Mutational analysis of an antibody Fv designed against a PIN family toxin

The target was the PIN family toxin component of a Prevotellaceae toxin-antitoxin system, or possibly one domain of it: MKLFLDTNVLIDFILERPQFYNAAAMIVSYAFEKKVSICVSSLSLVTANFICIERCSMPIDVFRRKIDFLRNFMEVCSVDSSDIYHSYDLEWKDFEDGVQYYSAIRSGADYLVTRNAKDFEKSDIEVVSTDEACALL

The starting design was an antibody Fv: VH: QVQLVQSGAEVKKPGSSVKVSCKASGYTFTDYQISWVRQAPGQGLEWIGGIIPMLDLPNYNAKFQGRVTITVDKSTTTAYMELSSLRSEDTAVYFCARLLYKKNKNGLDVWGQGTTVTVSS VL: DIQMTQSPSSLSASVGDRVTITCKASQSIDNDLAWYQQKPGKAPKFLIYAAGSRGSGVPDRFSGSGSGTDFTLTISSLQPEDFATYFCQQSLYDPWTFGQGTKLEIK

Here is the predicted structure of the unmutated complex.
């Protein structure tokens, strides 16, 4: 089973956000133990770096250590020009959600994991919350 | 130098508990899982479980579920394994070991010296 | 649980000999296999991971191969310090399991 994590789920794990961290950490733990495969888009890493360091003032060395930990077992899926152009044609309110959606499809993930599955209605990939993803483990 | 130093030998009675410590040094403690492995006299190796210090989440071999507790203290860079309801077949050398994890592949690359636990009446 | 079966259980060999030890998994473990060396009264020593990748400082005479269910550890020219017990271990499926060991003795 392969889970594509959206940018917010990745950030929730890195920042240890109280409402969301426990489910994200469980998914990360299962991936570490090779019980599930996880991936994120390359764009999510760029966004996480900005949000965690610049907006949330996370020390750079703390952020890098968390990424270095994840890099050992988390796949990073590329974002290519087709993902960008398809996202423009989709015309969703959040352009980044569209880019993640097409990156998730191209990655071959079984599920797209997000805080709010409603933002991904009419998806060709199954969309689940972090709690729903934990129930699948 | 990377090093795992374990607590000393223990002699226990059946039904009691033992808590073994594993002090890590020479590397960043939160970056690596610590596993616990035991070896009964003249026998092979048995994985008990492990803990990812960054996540503070243990994983146990189902054989030991309910009798084992694995914890970490990040401030002292020490892992602990507590085994309860001891039986004579729990007599073994208990090792802690660090997990090397690269490109989705792993191996236990550094081992503690072992802690002999003897369970006898 | 994945059973890891080593062959032979023991063997005798001379310094300079080429030795092959086998390990068979009860189901496919891809190449998620490690090898360890253990001398009496000592902790295991890491040799090989990912079926064939040597650990840091491990001599070139140790090599591993295999994928799926059948794996080998080869020592190309035995040295006096190589007389020990060798264990394979799979790390793809929970719980992680070890082979029963192969004792390599001086002939």

Numbering runs sequentially along each chain shown. Antibody residues are labelled heavy or light, and unlabelled residues belong to the target. All structures and effects on binding were computed, not measured.

The site was largely helical, with a hydrophobic surface formed by F13, V28, F32, F69 and F73. The charged run of E33, K34 and K35 adjoined F32, while R65 and K66 lay near F69. The starting design covered the hydrophobic surface with its heavy chain and met K34 and K35 with its light chain. In each round, a variant was made from the best design so far, the parent, and compared with it.

1. Light S91D was predicted to be very harmful. In the parent, this CDR-L3 serine only grazed K34. An aspartate might seem a natural partner for the lysine, but the variant could not be placed reliably on the target, so no contacts were available to explain the result.

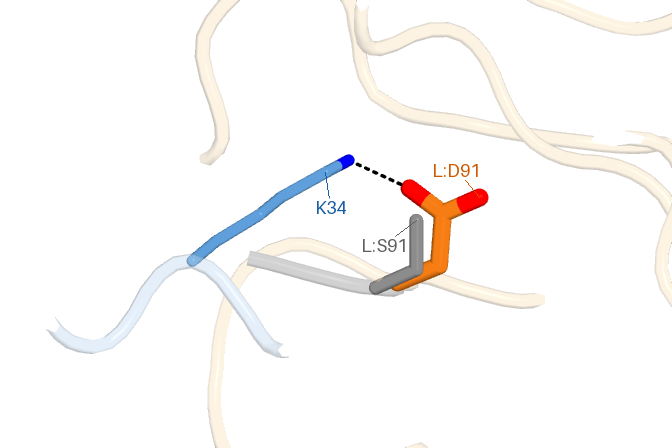
Light S91D beside target K34, with the old side chain in gray, the new one in orange and the target in blue. Only one of the repeated predictions is pictured each time, with dashes for its possible hydrogen bonds; the text goes by what most predictions agree on, which may be fewer bonds.

2. Light D94K was expected to reduce affinity sharply. The CDR-L3 aspartate had packed against K35 and formed a salt bridge with it, despite lying near the like charge of E33. No dependable model of the variant complex emerged, but the charge reversal probably turned the attraction to K35 into repulsion.

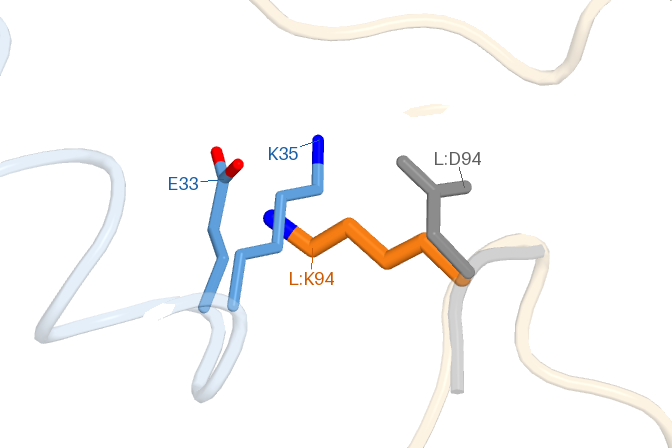
Light D94K, overlaid on the parent's pose, with target E33 and K35.

3. Heavy N59Y brought a large predicted loss. The CDR-H2 asparagine had rested against E33 and hydrogen-bonded to it. The much larger tyrosine may not have fitted there, although the variant's binding mode was too uncertain to show this.

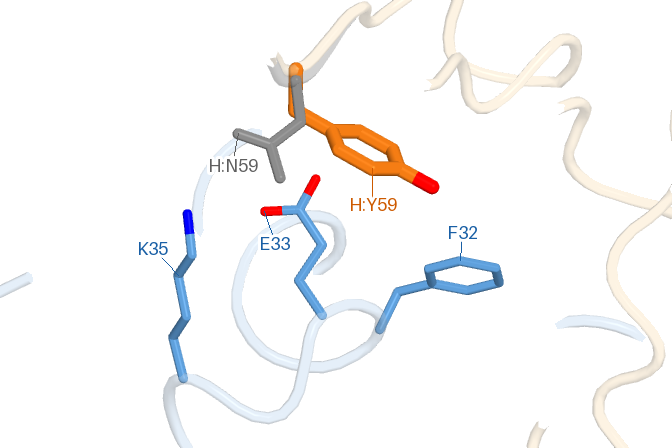
Heavy N59Y, superimposed on the parent's pose, with target F32, E33 and K35.

4. Heavy D31N was expected to enhance affinity greatly. Whereas the CDR-H1 aspartate had only brushed R65 and F69, the asparagine hydrogen-bonded to the backbone of R65. An amide can donate a hydrogen bond where a carboxylate cannot, which plausibly explained the gain. Although heavy L57 lost its packing against A25, the variant became the parent.

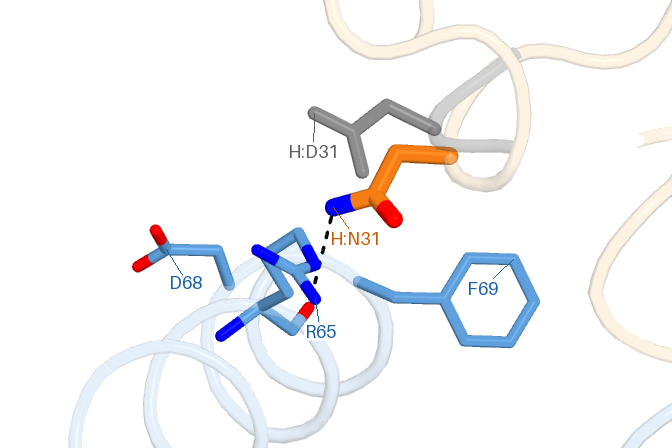
Heavy D31N with target R65, D68 and F69.

5. The heavy L57G/light L92D variant was expected to be a weaker binder. Heavy L57 had been in marginal contact with A25 and S29, and light L92 had packed against K34. Neither replacement kept a steady contact, though heavy N31 gained packing on F69. The aliphatic stem of K34 may have been better served by leucine than by another acid, but the two mutations were not tested separately.

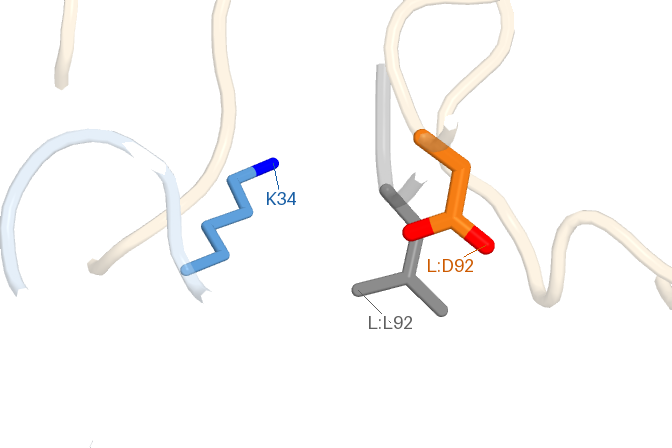
Light L92D beside target K34.

6. Heavy Q33I/N104P was predicted to be severely harmful. Heavy Q33 had packed against F32, while the backbone of heavy N104 in CDR-H3 had hydrogen-bonded to K34 and to the backbone of N72. Proline lacks an amide hydrogen and restricts loop shape, so it could have disrupted these bonds. With two mutations and no trustworthy pose, the cause remained open.

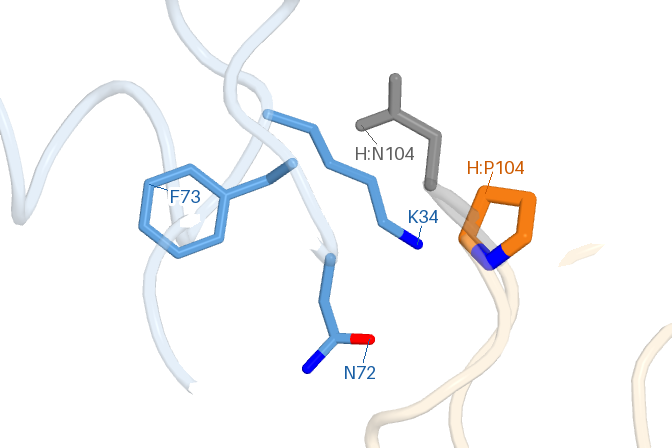
Heavy N104P with target K34, N72 and F73.

7. Heavy N106R gave a predicted gain and was carried forward. The CDR-H3 asparagine had scarcely reached K34, whereas the longer arginine lay against it and hydrogen-bonded to the backbone of F32. Heavy Y101 and light D32 also gained packing on K34. Together these contacts apparently outweighed the cost of bringing two positive charges close.

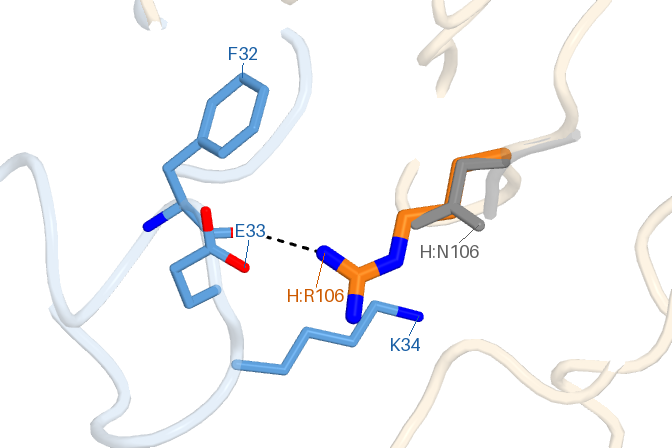
Heavy N106R with target F32, E33 and K34.

8. Heavy L57Q was predicted to be harmless but of no clear benefit, and the parent was retained. Glutamine, like leucine, only skimmed A25 and S29, suggesting that this peripheral CDR-H2 position did not require a hydrophobic side chain.

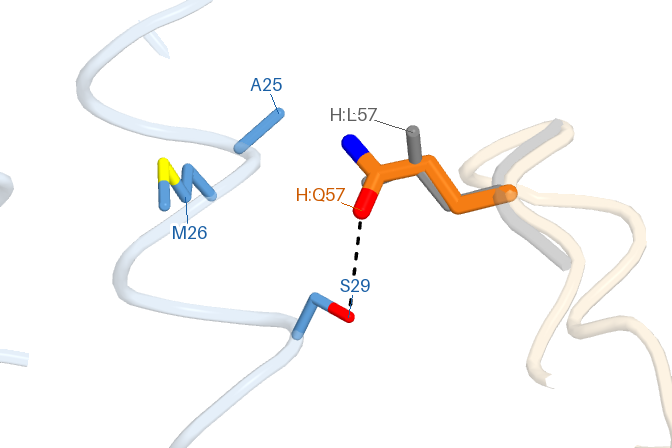
Heavy L57Q with target A25, M26 and S29.

9. Heavy Q33S/L55F was expected to reduce affinity substantially. The serine still packed against F32, and the phenylalanine kept the leucine's contacts with F13, V28, S29 and F69 while adding A25. Elsewhere, however, light D32 and light L92 stopped packing on K34, and heavy K105 brought its positive charge near that lysine. Either mutation may have shifted the Fv enough to disturb the contacts around K34.

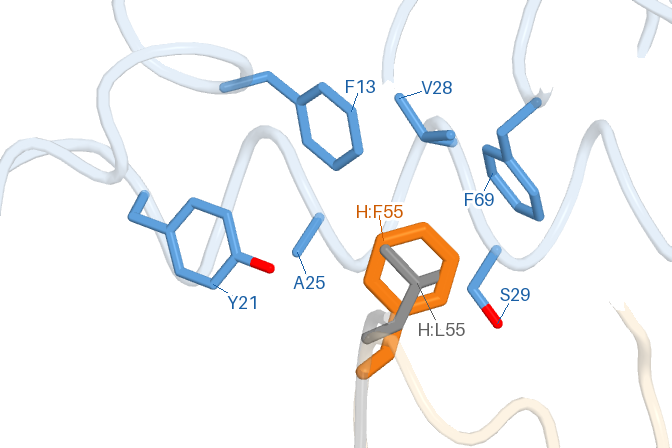
Heavy L55F among target F13, Y21, A25, V28, S29 and F69.

10. Heavy M54F led to a predicted loss. The CDR-H2 methionine had packed against K66 and F69, and the phenylalanine retained both while also reaching F13. The contacts therefore did not explain the outcome, though a flexible chain may have fitted this surface better than a rigid ring.

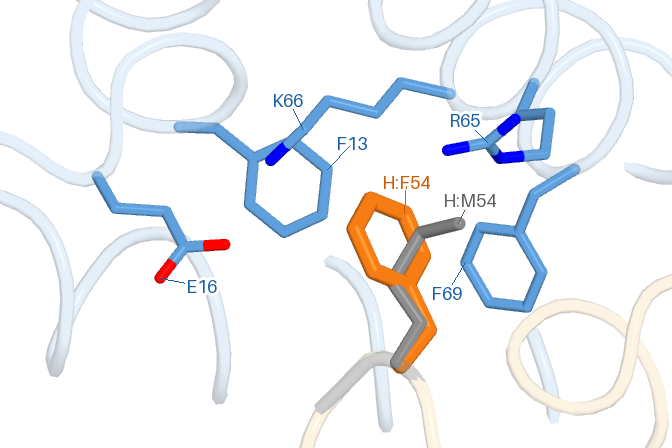
Heavy M54F with target F13, E16, R65, K66 and F69.

11. With light D32G, the design was expected to be a much weaker binder. The CDR-L1 aspartate had both packed against K34 and formed a salt bridge with it, whereas glycine made no lasting contact. Removing this countercharge was the likely cause, particularly with heavy R106 also near K34.

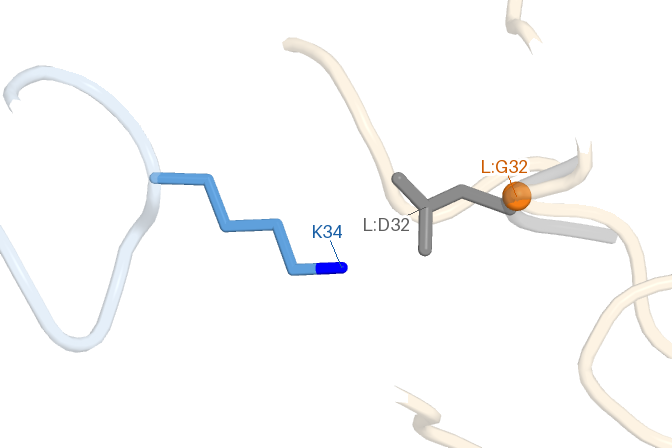
Light D32G beside target K34.

12. Heavy T28V/Q33K was predicted to be helpful, and both mutations passed into the parent. The valine packed against R65, as the threonine had. The lysine preserved the glutamine's contact with F32 and added a salt bridge to E33, an arrangement suited to its long aliphatic stem and charged tip. That bridge was a plausible contributor, but neither mutation was tested alone.

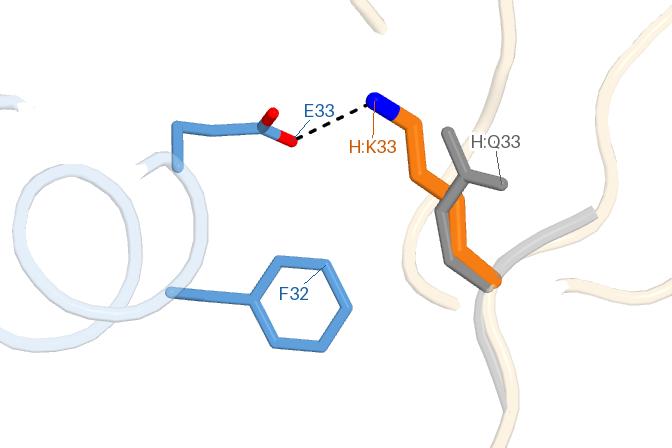
Heavy Q33K with target F32 and E33.

13. Heavy N31W/Y101V produced a large predicted loss. The tryptophan kept the hydrogen bond to the R65 backbone and extended its packing from F69 to R65 and D68. Heavy Y101 had packed against F32, K34 and F73 and hydrogen-bonded to the F32 backbone and, through its own backbone, to N72. Valine retained only the packing on F32, and heavy L99 lost its own packing there. The depleted CDR-H3 contacts offered a likely explanation, although a cost from the tryptophan could not be excluded.

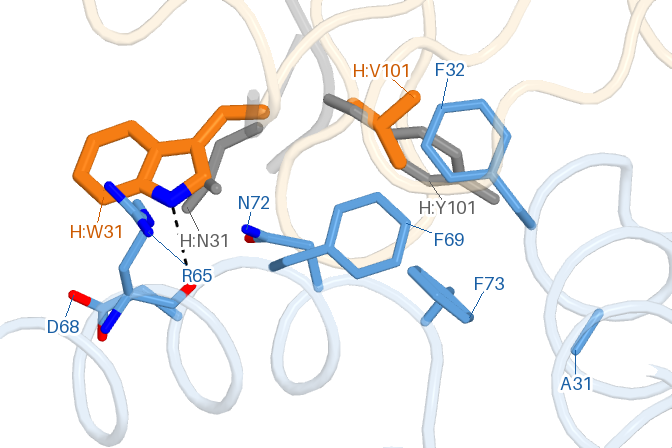
Heavy N31W/Y101V with target residues including F32, R65, D68, F69, N72 and F73.

14. Heavy N104Y was expected to leave affinity about the same and was not adopted. The tyrosine preserved both backbone hydrogen bonds, to K34 and N72, and added packing on F73 to no evident advantage. This position seemed to act mainly through its backbone, a reading compatible with the proline-containing variant of round 6.

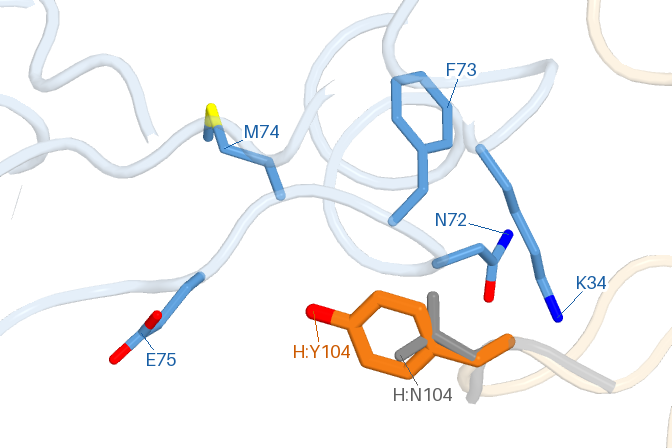
Heavy N104Y with target K34, N72, F73, M74 and E75.

15. For heavy K102Y, neither a clear gain nor a clear loss was predicted, so the parent stood. Lysine and tyrosine each made only glancing contact with N72, suggesting that this CDR-H3 side chain contributed little to the interface.

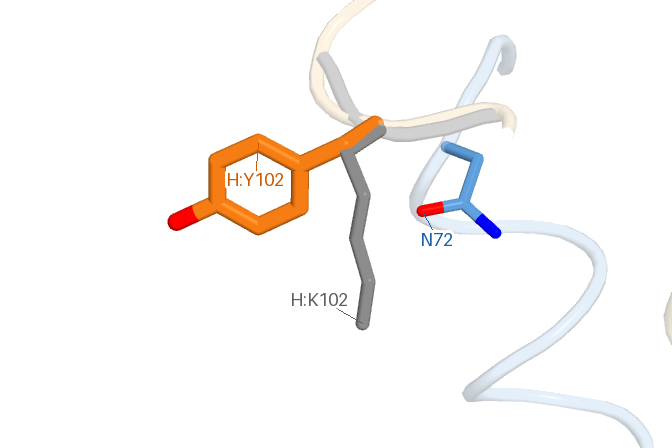
Heavy K102Y beside target N72.

16. Light D32E was predicted to be roughly neutral and was not kept. Glutamate maintained the packing and salt bridge with K34, although light L92 no longer packed against that lysine. Taken with round 11, this suggested that an acidic side chain mattered here more than its exact length.

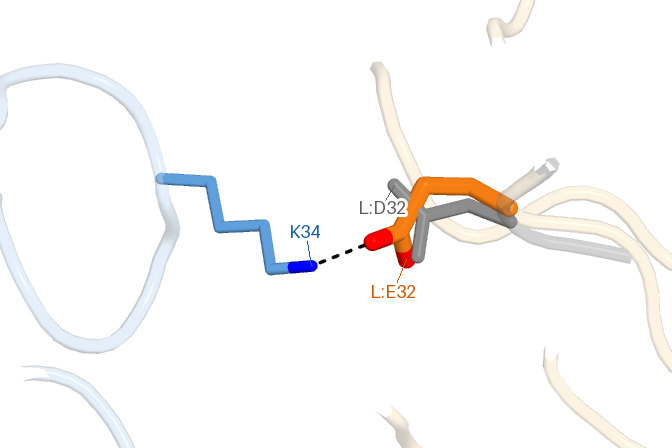
Light D32E beside target K34.

The best design overall came from round 12 and carried heavy T28V/D31N/Q33K/N106R with an unchanged light chain. Its interface was modelled with confidence, and it was expected to be a much stronger binder than the starting design.

Its sequence was: VH: QVQLVQSGAEVKKPGSSVKVSCKASGYVFTNYKISWVRQAPGQGLEWIGGIIPMLDLPNYNAKFQGRVTITVDKSTTTAYMELSSLRSEDTAVYFCARLLYKKNKRGLDVWGQGTTVTVSS VL: DIQMTQSPSSLSASVGDRVTITCKASQSIDNDLAWYQQKPGKAPKFLIYAAGSRGSGVPDRFSGSGSGTDFTLTISSLQPEDFATYFCQQSLYDPWTFGQGTKLEIK

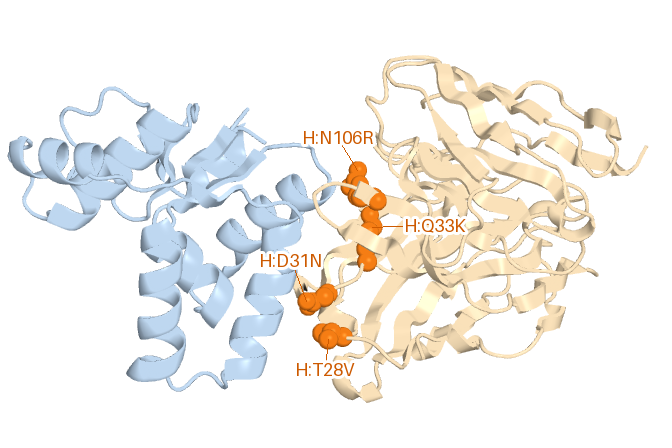
The final complex, with the target in pale blue, the Fv in pale orange and the side chains that differ from the start as orange spheres.

Taken together, the predictions favored a binder that covered the hydrophobic surface around F32 and F69 and paired the charges beside it. Heavy I52, M54, L55 and L99 supplied nonaromatic packing, while heavy Y101 combined an aromatic ring with hydrogen bonding. Donors able to reach the target backbone were preferred at heavy 31 and heavy 106, as asparagine and arginine respectively, and heavy 104 appeared chiefly to need a backbone free to hydrogen-bond. The charged run was best met by lysine at heavy 33 (tested only alongside heavy V28) and asparagine at heavy 59 for E33, by either acid at light 32 for K34, and by aspartate at light 94 for K35. Heavy 57 tolerated glutamine, and heavy 102 tyrosine.

The predictions disfavored removing the acid at light 32, reversing the charge at light 94, adding an acid at light 91, and placing an aromatic ring at heavy 54 or heavy 59. Paired mutations also cautioned, less conclusively, against phenylalanine at heavy 55, valine at heavy 101, proline at heavy 104 and aspartate at light 92. Extra packing from a larger aromatic side chain was not in itself a sign of higher predicted affinity.